Mutating a minibinder against a DUF4286 protein

The target was a DUF4286 domain-containing protein from Bacteroidota.

Target sequence: MILYNVTVNIDMMVEEEWINWMKATHIPNVMATGLFTDNKFYKLLHESEDGGVNYSVQYFAEDIQKIHDYQENHAPALQEEVREKFEGRFVTFRSVLELVP

Starting binder: GLRPVIIYLRNPKTGAWVDVEVPVPSSVKKIDLDDPNATPLERFAFDIAKKYRDAGWEVRIEIR

Predicted complex (target, then binder):
């Protein structure tokens, strides 16, 4: 079990619009690749010193090859989708985690 | 304006990688992870990248 985690620091001025768009459009588009089995979307409860709000957008995959496929074949277009709407308003950290049994 | 900068961090032993994306001023030609004048958003991204670099991960910076 592999977790593809996207930590997002989003400008508080666009937070609500971004959440609604993530749920209605972006997350569905990522899931539509067929590479992930589930998604979870969490707000980090720690306050940020930088005026943004932190979120964790989690995509679960069966194996690392699904992540490689996503990164090579889908991620560029999907990341550009975010930039087209929210450029300058977010920072992302994308990481790959393996379940520790 | 602003332009995206993507910092790729690769573990040379396993080939695993992660990345950080941050907007920077369009006038910036080179990224200095140790810049004392980094903005709060840049500092968030640069601090992550520095942690991985200091742990021995390879760093590649793409300015888009």
């Amino acid at each position: 079990m592999i977790l593809y985690n996207v930590t997002v620091n989003i400008d508080m001025m666009v937070e609500e619009e971004w959440i609604n768009w993530m749920k209605a459009t972006h997350i569905p588009n990522v899931m539509a690749t067929g590479l992930f089995t589930d998604n979870k979307f969490y707000k980090l409860l720690h306050e940020s010193e930088d005026g943004g709000v932190n979120y964790s957008v989690q995509y679960f995959a069966e194996d690392i090859q699904k992540i490689h496929d996503y990164q090579e074949n889908h991620a560029p277009a999907l990341q550009e989708e975010v930039r087209e709407k929210f450029e300058g308003r977010f920072v992302t950290f994308r990481s790959v985690l393996e379940l520790v049994p | 304006g602003l332009r995206p900068v993507i910092i790729y961090l690769r573990n040379p032993k396993t080939g695993a990688w992660v990345d950080v994306e941050v907007p920077v001023p369009s006038s910036v030609k080179k990224i200095d992870l140790d810049d004392p004048n980094a903005t709060p958003l840049e500092r968030f991204a640069f601090d992550i990248a520095k942690k991985y670099r200091d742990a021995g991960w390879e760093v590649r910076i793409e300015i888009r």

All structures and binding outcomes here were predicted by computation, and none was measured.

1. As a variant of the starting binder, Asp19Ser with Glu21Gln was predicted to bind more weakly. Both original residues, on the binder's second strand, had formed salt bridges: Asp19 with target Arg94, and Glu21 with target Arg83 and Arg94. The variant could not be placed reliably on the target, perhaps because neutral side chains gave up that attraction.

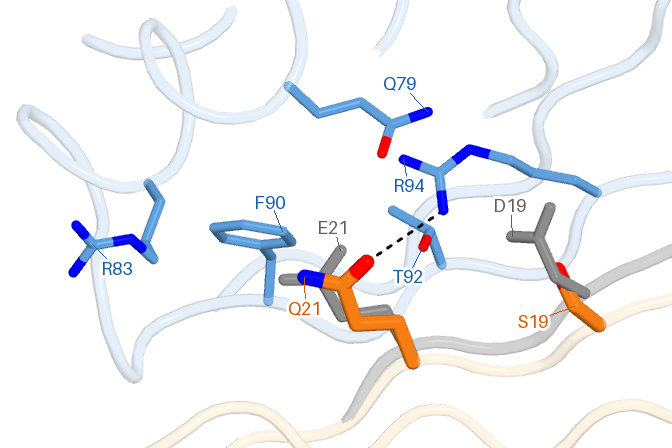
Asp19Ser and Glu21Gln, with old side chains in gray, new ones in orange, and target residues including Arg83 and Arg94 in blue. These views use one predicted model apiece and draw its polar contacts as dashes; a bond that most other predictions lack is treated as absent in the text.

2. In terms of predicted binding, Glu21Ser with Arg64Lys made the binder inferior to the starting design. Binder loop residue Arg64 had sat near the like-charged target Arg83. Lysine kept that positive charge while serine removed a complementary negative one, a plausible cost, although no dependable complex emerged to show it.

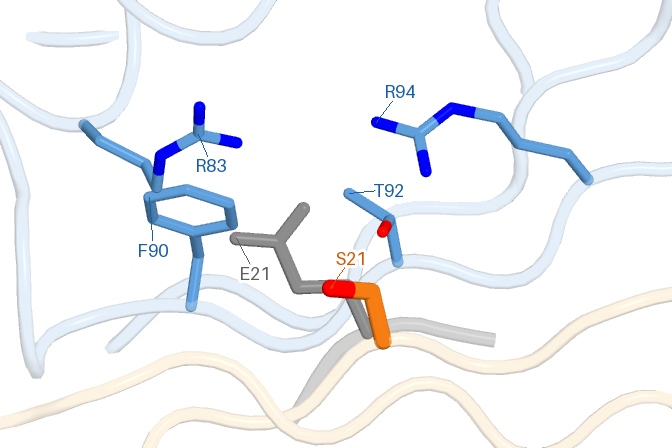
Glu21Ser beside target Arg83, Thr92 and Arg94.

3. Following Val18Tyr and Glu21Ser, the complex was predicted to be far less stable. Binder Val18 had rested against target Phe93 and Ser95. A bulky tyrosine may have fitted poorly there, compounding the loss of glutamate, but the variant's position was too uncertain to tell.

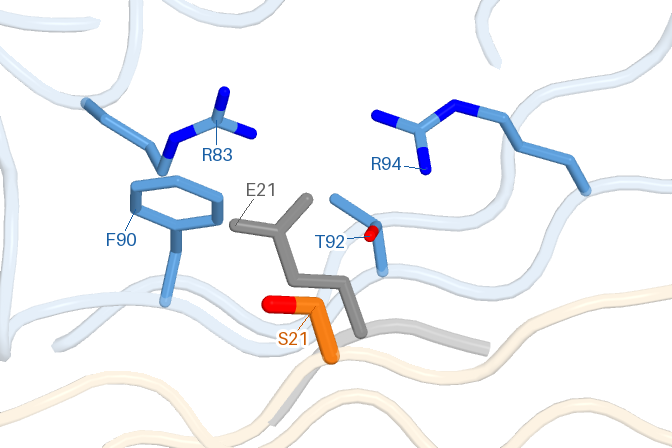
Glu21Ser with target Arg83, Phe90, Thr92 and Arg94.

4. The short version for Glu21His: much worse predicted binding. The model found no convincing arrangement with the target, and this time position 21 alone was responsible. Histidine, being mostly neutral, presumably could not replace glutamate between the target's arginines.

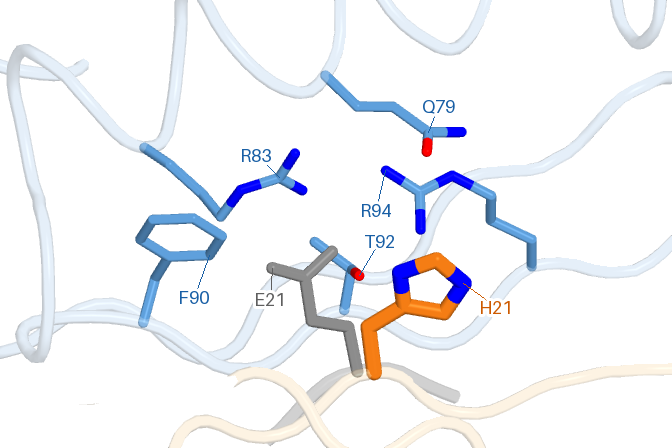
Glu21His near target Gln79, Arg83 and Arg94.

5. The Ile48Thr variant was predicted to be about as effective a binder as the starting design, which was retained. On the binder's first helix, isoleucine and threonine both leaned against target Phe93. Threonine is also branched and carries a methyl group, which may have sufficed.

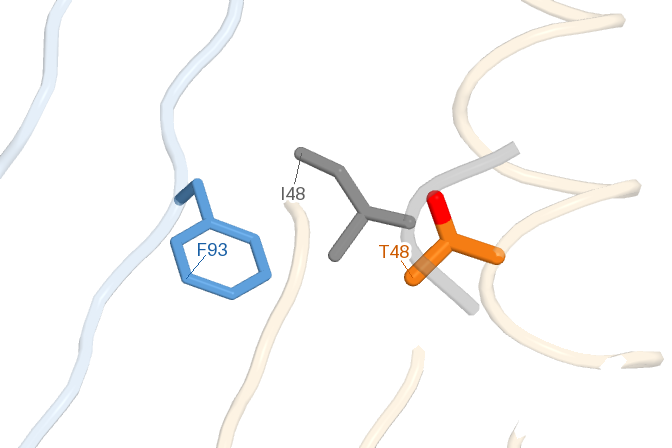
Ile48Thr beside target Phe93.

6. For expected binding, Leu41Val left the binder roughly on par with the start, and it was not adopted. Leu41, also on the first helix, had contacted target Asp50 and Val91. The shorter valine only grazed Val91, and binder Pro40 lost touch with Asp50, suggesting that these contacts contributed little.

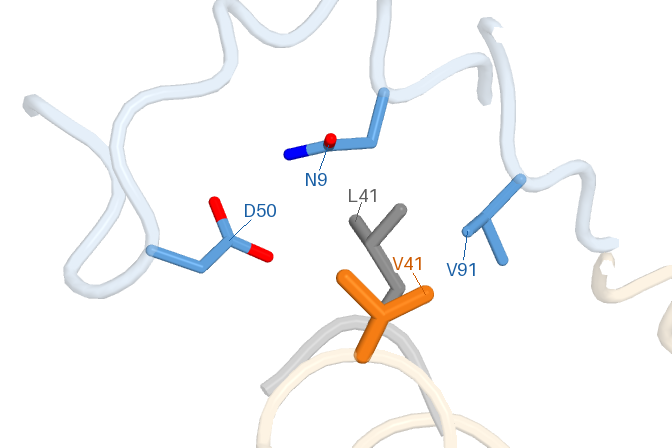
Leu41Val with target Asn9, Asp50 and Val91.

7. After Trp17Arg and Glu21Leu, the computed complex was far less stable, with no well-defined geometry. Binder Trp17 had lain against target Gln71. Leucine could not reproduce the salt bridges of Glu21, a likely part of the cost, though the mutations were not separated.

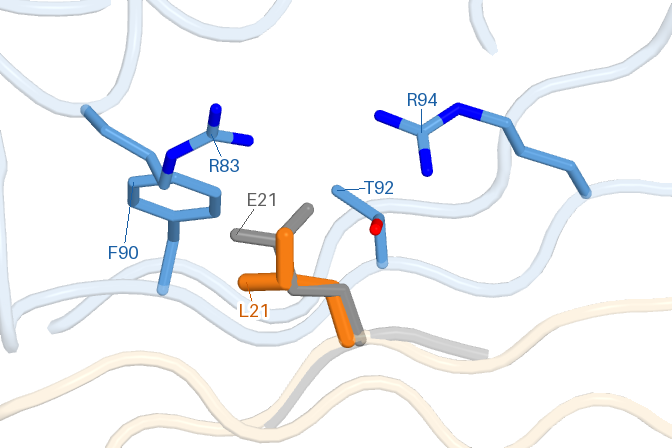
Glu21Leu near target Arg83, Phe90 and Arg94.

8. For Asp19Tyr, the forecast was much worse binding. Binder Asp19 had engaged target Arg94 through charge, packing and backbone hydrogen bonding. The variant had no trustworthy placement, possibly because a large neutral ring was a poor partner for that arginine.

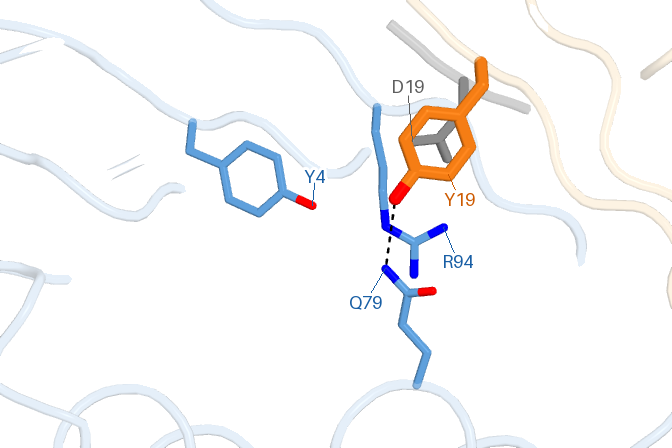
Asp19Tyr with target Tyr4, Gln79 and Arg94.

9. As another variant of the starting design, Asp19Trp was a weaker binder in the prediction. Its docking was also unresolved, again consistent with a need for negative charge beside target Arg94. The contacts did not explain why tryptophan cost less than tyrosine.

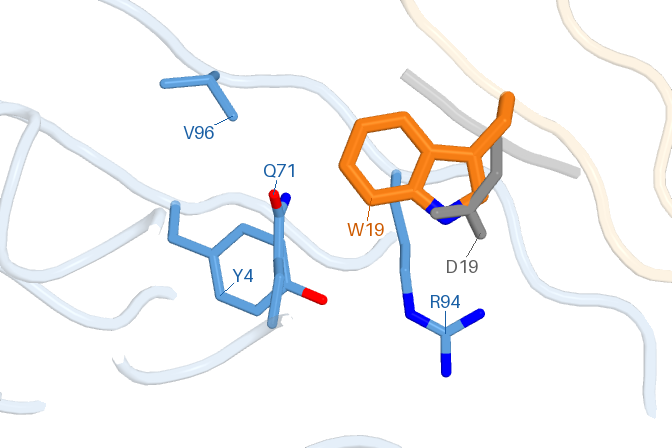
Asp19Trp among target Tyr4, Gln71, Arg94 and Val96.

10. In modelled binding, Leu41Lys made the binder far superior to the start, and it became the best design so far. Lysine kept leucine's contact with target Val91, lay against Arg89 and formed a salt bridge with Asp11, while binder positions 40 and 41 let go of target Asp50. Its hydrocarbon stem apparently suited the valine while its charged tip reached an acid that leucine could not use.

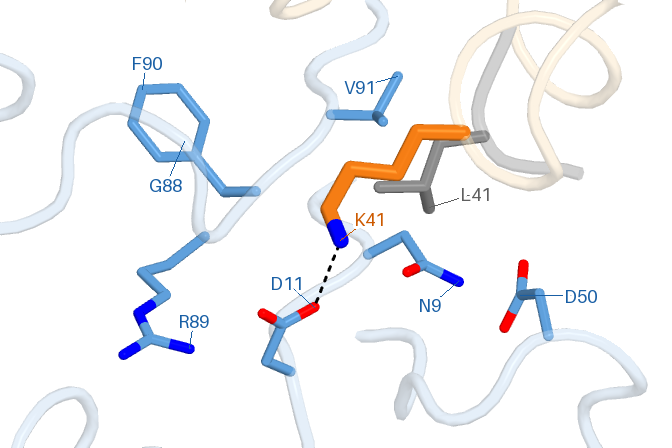
Leu41Lys with target Asp11, Asp50, Arg89 and Val91.

11. Following Lys41Phe and Tyr52Leu, the complex was expected to be far less stable than that of the best design so far. Phenylalanine still touched target Val91 but gave up Arg89 and the Asp11 salt bridge. Along the same helix, Leu52 lacked tyrosine's steady contact with target Phe93, and binder Phe44 lost target Asn9. Either mutation could have been costly.

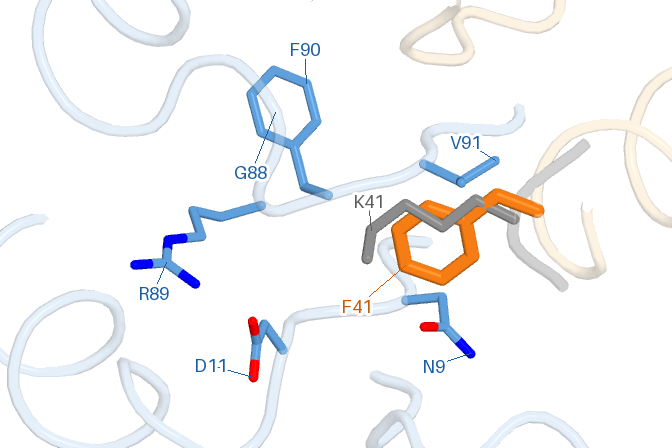
Lys41Phe near target Asp11, Arg89 and Val91.

12. The short version for Glu21His, now alongside Lys41: much worse computed binding. Histidine preserved backbone hydrogen bonding to target Thr92, but the salt bridges to Arg83 and Arg94 disappeared. Binder Arg64 also lost target Glu80 and its packing against Arg83, and binder Trp17 lost target Val96. Backbone pairing alone seemed insufficient.

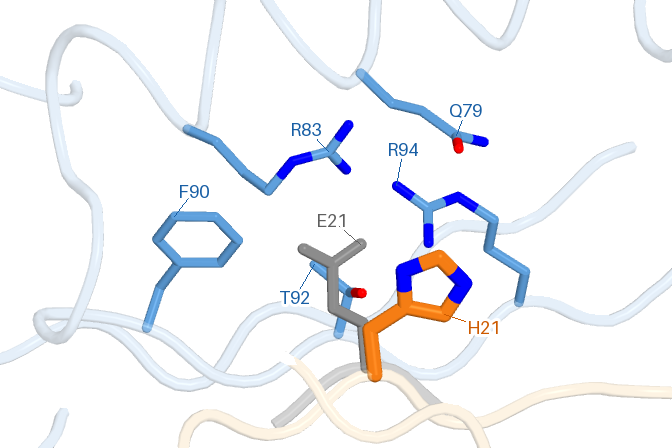
Glu21His beside target Arg83, Thr92 and Arg94.

13. As a variant of the best design so far, Ala45Tyr was predicted to be a far weaker binder. This helix alanine had only brushed target Val91, whereas tyrosine settled against it. However, binder Lys41 traded its salt bridge with target Asp11 for contacts with Asn9 and Asp50, and binder Pro4 and Val18 lost target Arg83 and Ser95, respectively. The added bulk probably displaced more valuable interactions.

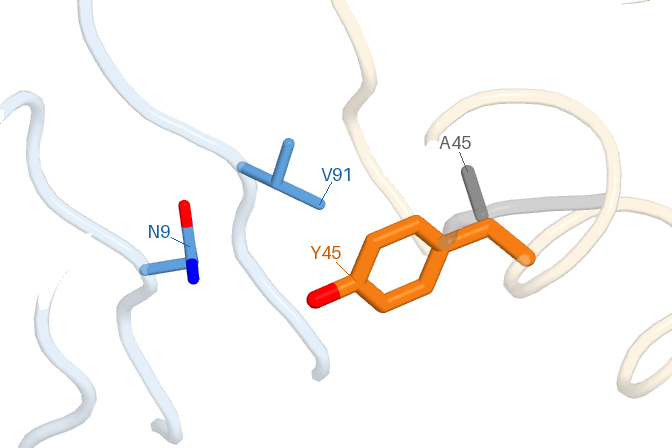
Ala45Tyr with target Asn9 and Val91.

14. In terms of predicted binding, Glu21Leu with Tyr52Arg was far inferior to the best design so far. The pair removed the acid facing target Arg83 and Arg94 and the ring against target Phe93. With no reliable structure of the complex, the cost could not be assigned to either.

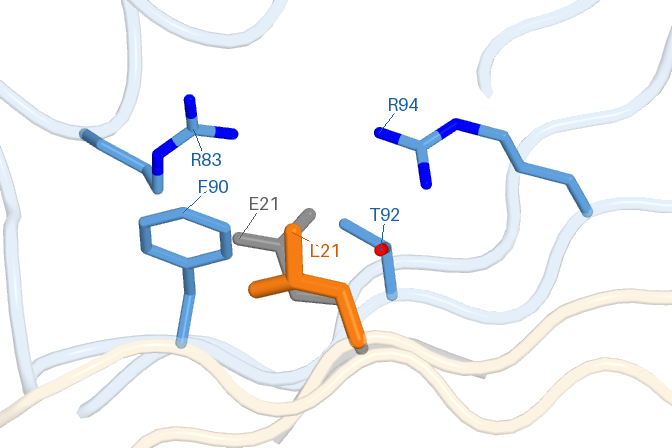
Glu21Leu with target Arg83, Thr92 and Arg94.

15. Following Pro23Phe and Phe44Lys, the modelled complex was more stable, and both mutations joined Lys41 in the best design so far. On the second strand, Pro23 had touched only target Gly88, whereas Phe23 also reached Arg83, Glu87 and Phe90. On the helix, Lys44 kept contact with target Asn9 and Val91 and added a salt bridge to Asp50. Binder Leu2 gained target Glu87, while binder Val22 and Arg64 lost some packing. The broader ring, the new charge pair or both may have supplied the gain.

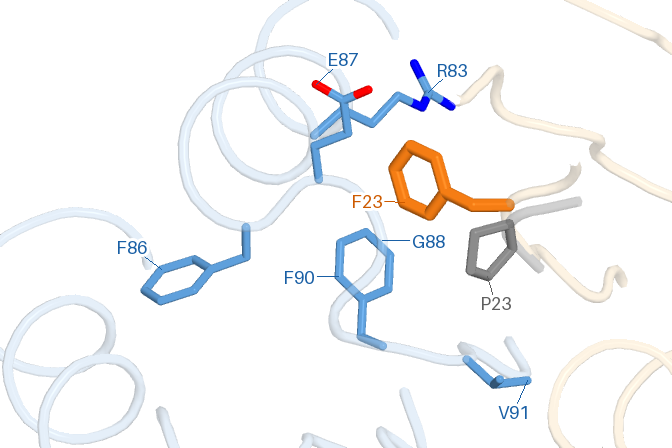
Pro23Phe among target Arg83, Glu87, Gly88 and Phe90.

16. For Glu21Ala, the prediction was much worse binding than the best design so far. Alanine maintained the backbone pairing with target Thr92 but offered no charge to Arg83 or Arg94. Since small alanine and larger histidine both fared badly, lost charge was a likelier explanation than crowding.

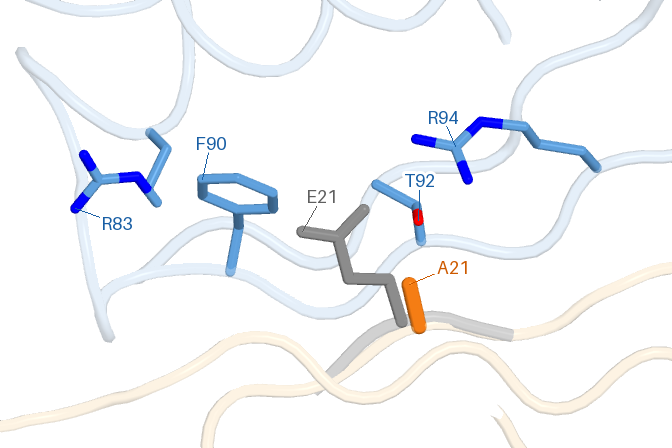
Glu21Ala beside target Arg83, Thr92 and Arg94.

17. The variant with Lys41Arg and Ala45Arg was computed to be a far weaker binder than the best design so far. Arg41 hydrogen-bonded to target Asn9 and the Arg89 backbone, and Arg45 to the backbone of target Val91 and Thr92. Yet the salt bridge to target Asp11 vanished, and binder Lys44 came away from Asn9 and Val91. The new hydrogen bonds apparently did not compensate.

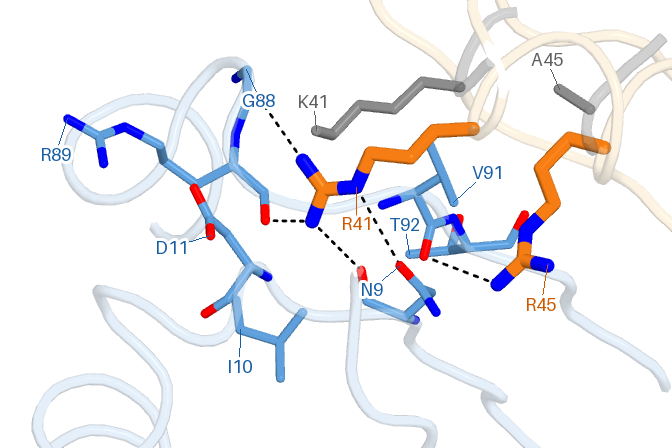
Lys41Arg and Ala45Arg with target Asn9, Asp11, Arg89, Val91 and Thr92.

The best design overall came from round 15. It carried Pro23Phe, Leu41Lys and Phe44Lys, had a confidently modelled interface, and was predicted to bind far better than the start.

Final binder: GLRPVIIYLRNPKTGAWVDVEVFVPSSVKKIDLDDPNATPKERKAFDIAKKYRDAGWEVRIEIR

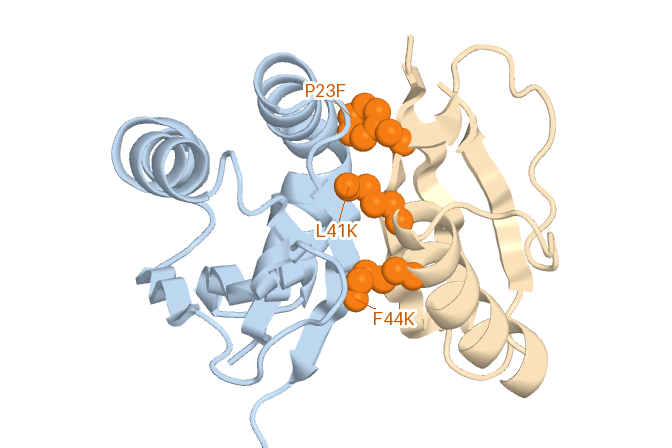
The final complex, with the target in pale blue, the binder in pale orange, and the Pro23Phe, Leu41Lys and Phe44Lys side chains as orange spheres.

The predictions favored a binder strand paired with the target's backbone at Thr92 and Arg94, with acidic Asp19 and Glu21 facing the target's arginines. On the binder helix, they favored lysine at position 41, lying across target Val91 to reach Asp11. An aromatic ring at binder position 23, beside target Phe90, and a lysine at 44, beside target Asp50, were favored as a pair. Binder Val18, Val20, Ile48 and Tyr52 covered target Phe93 with largely nonpolar side chains, and threonine was tolerated at 48.

The predictions argued against neutralizing binder position 19 or 21, and against bulk at 45, where alanine seemed to leave useful room. Extra contacts were no bargain when they came with the loss of the salt bridge to target Asp11.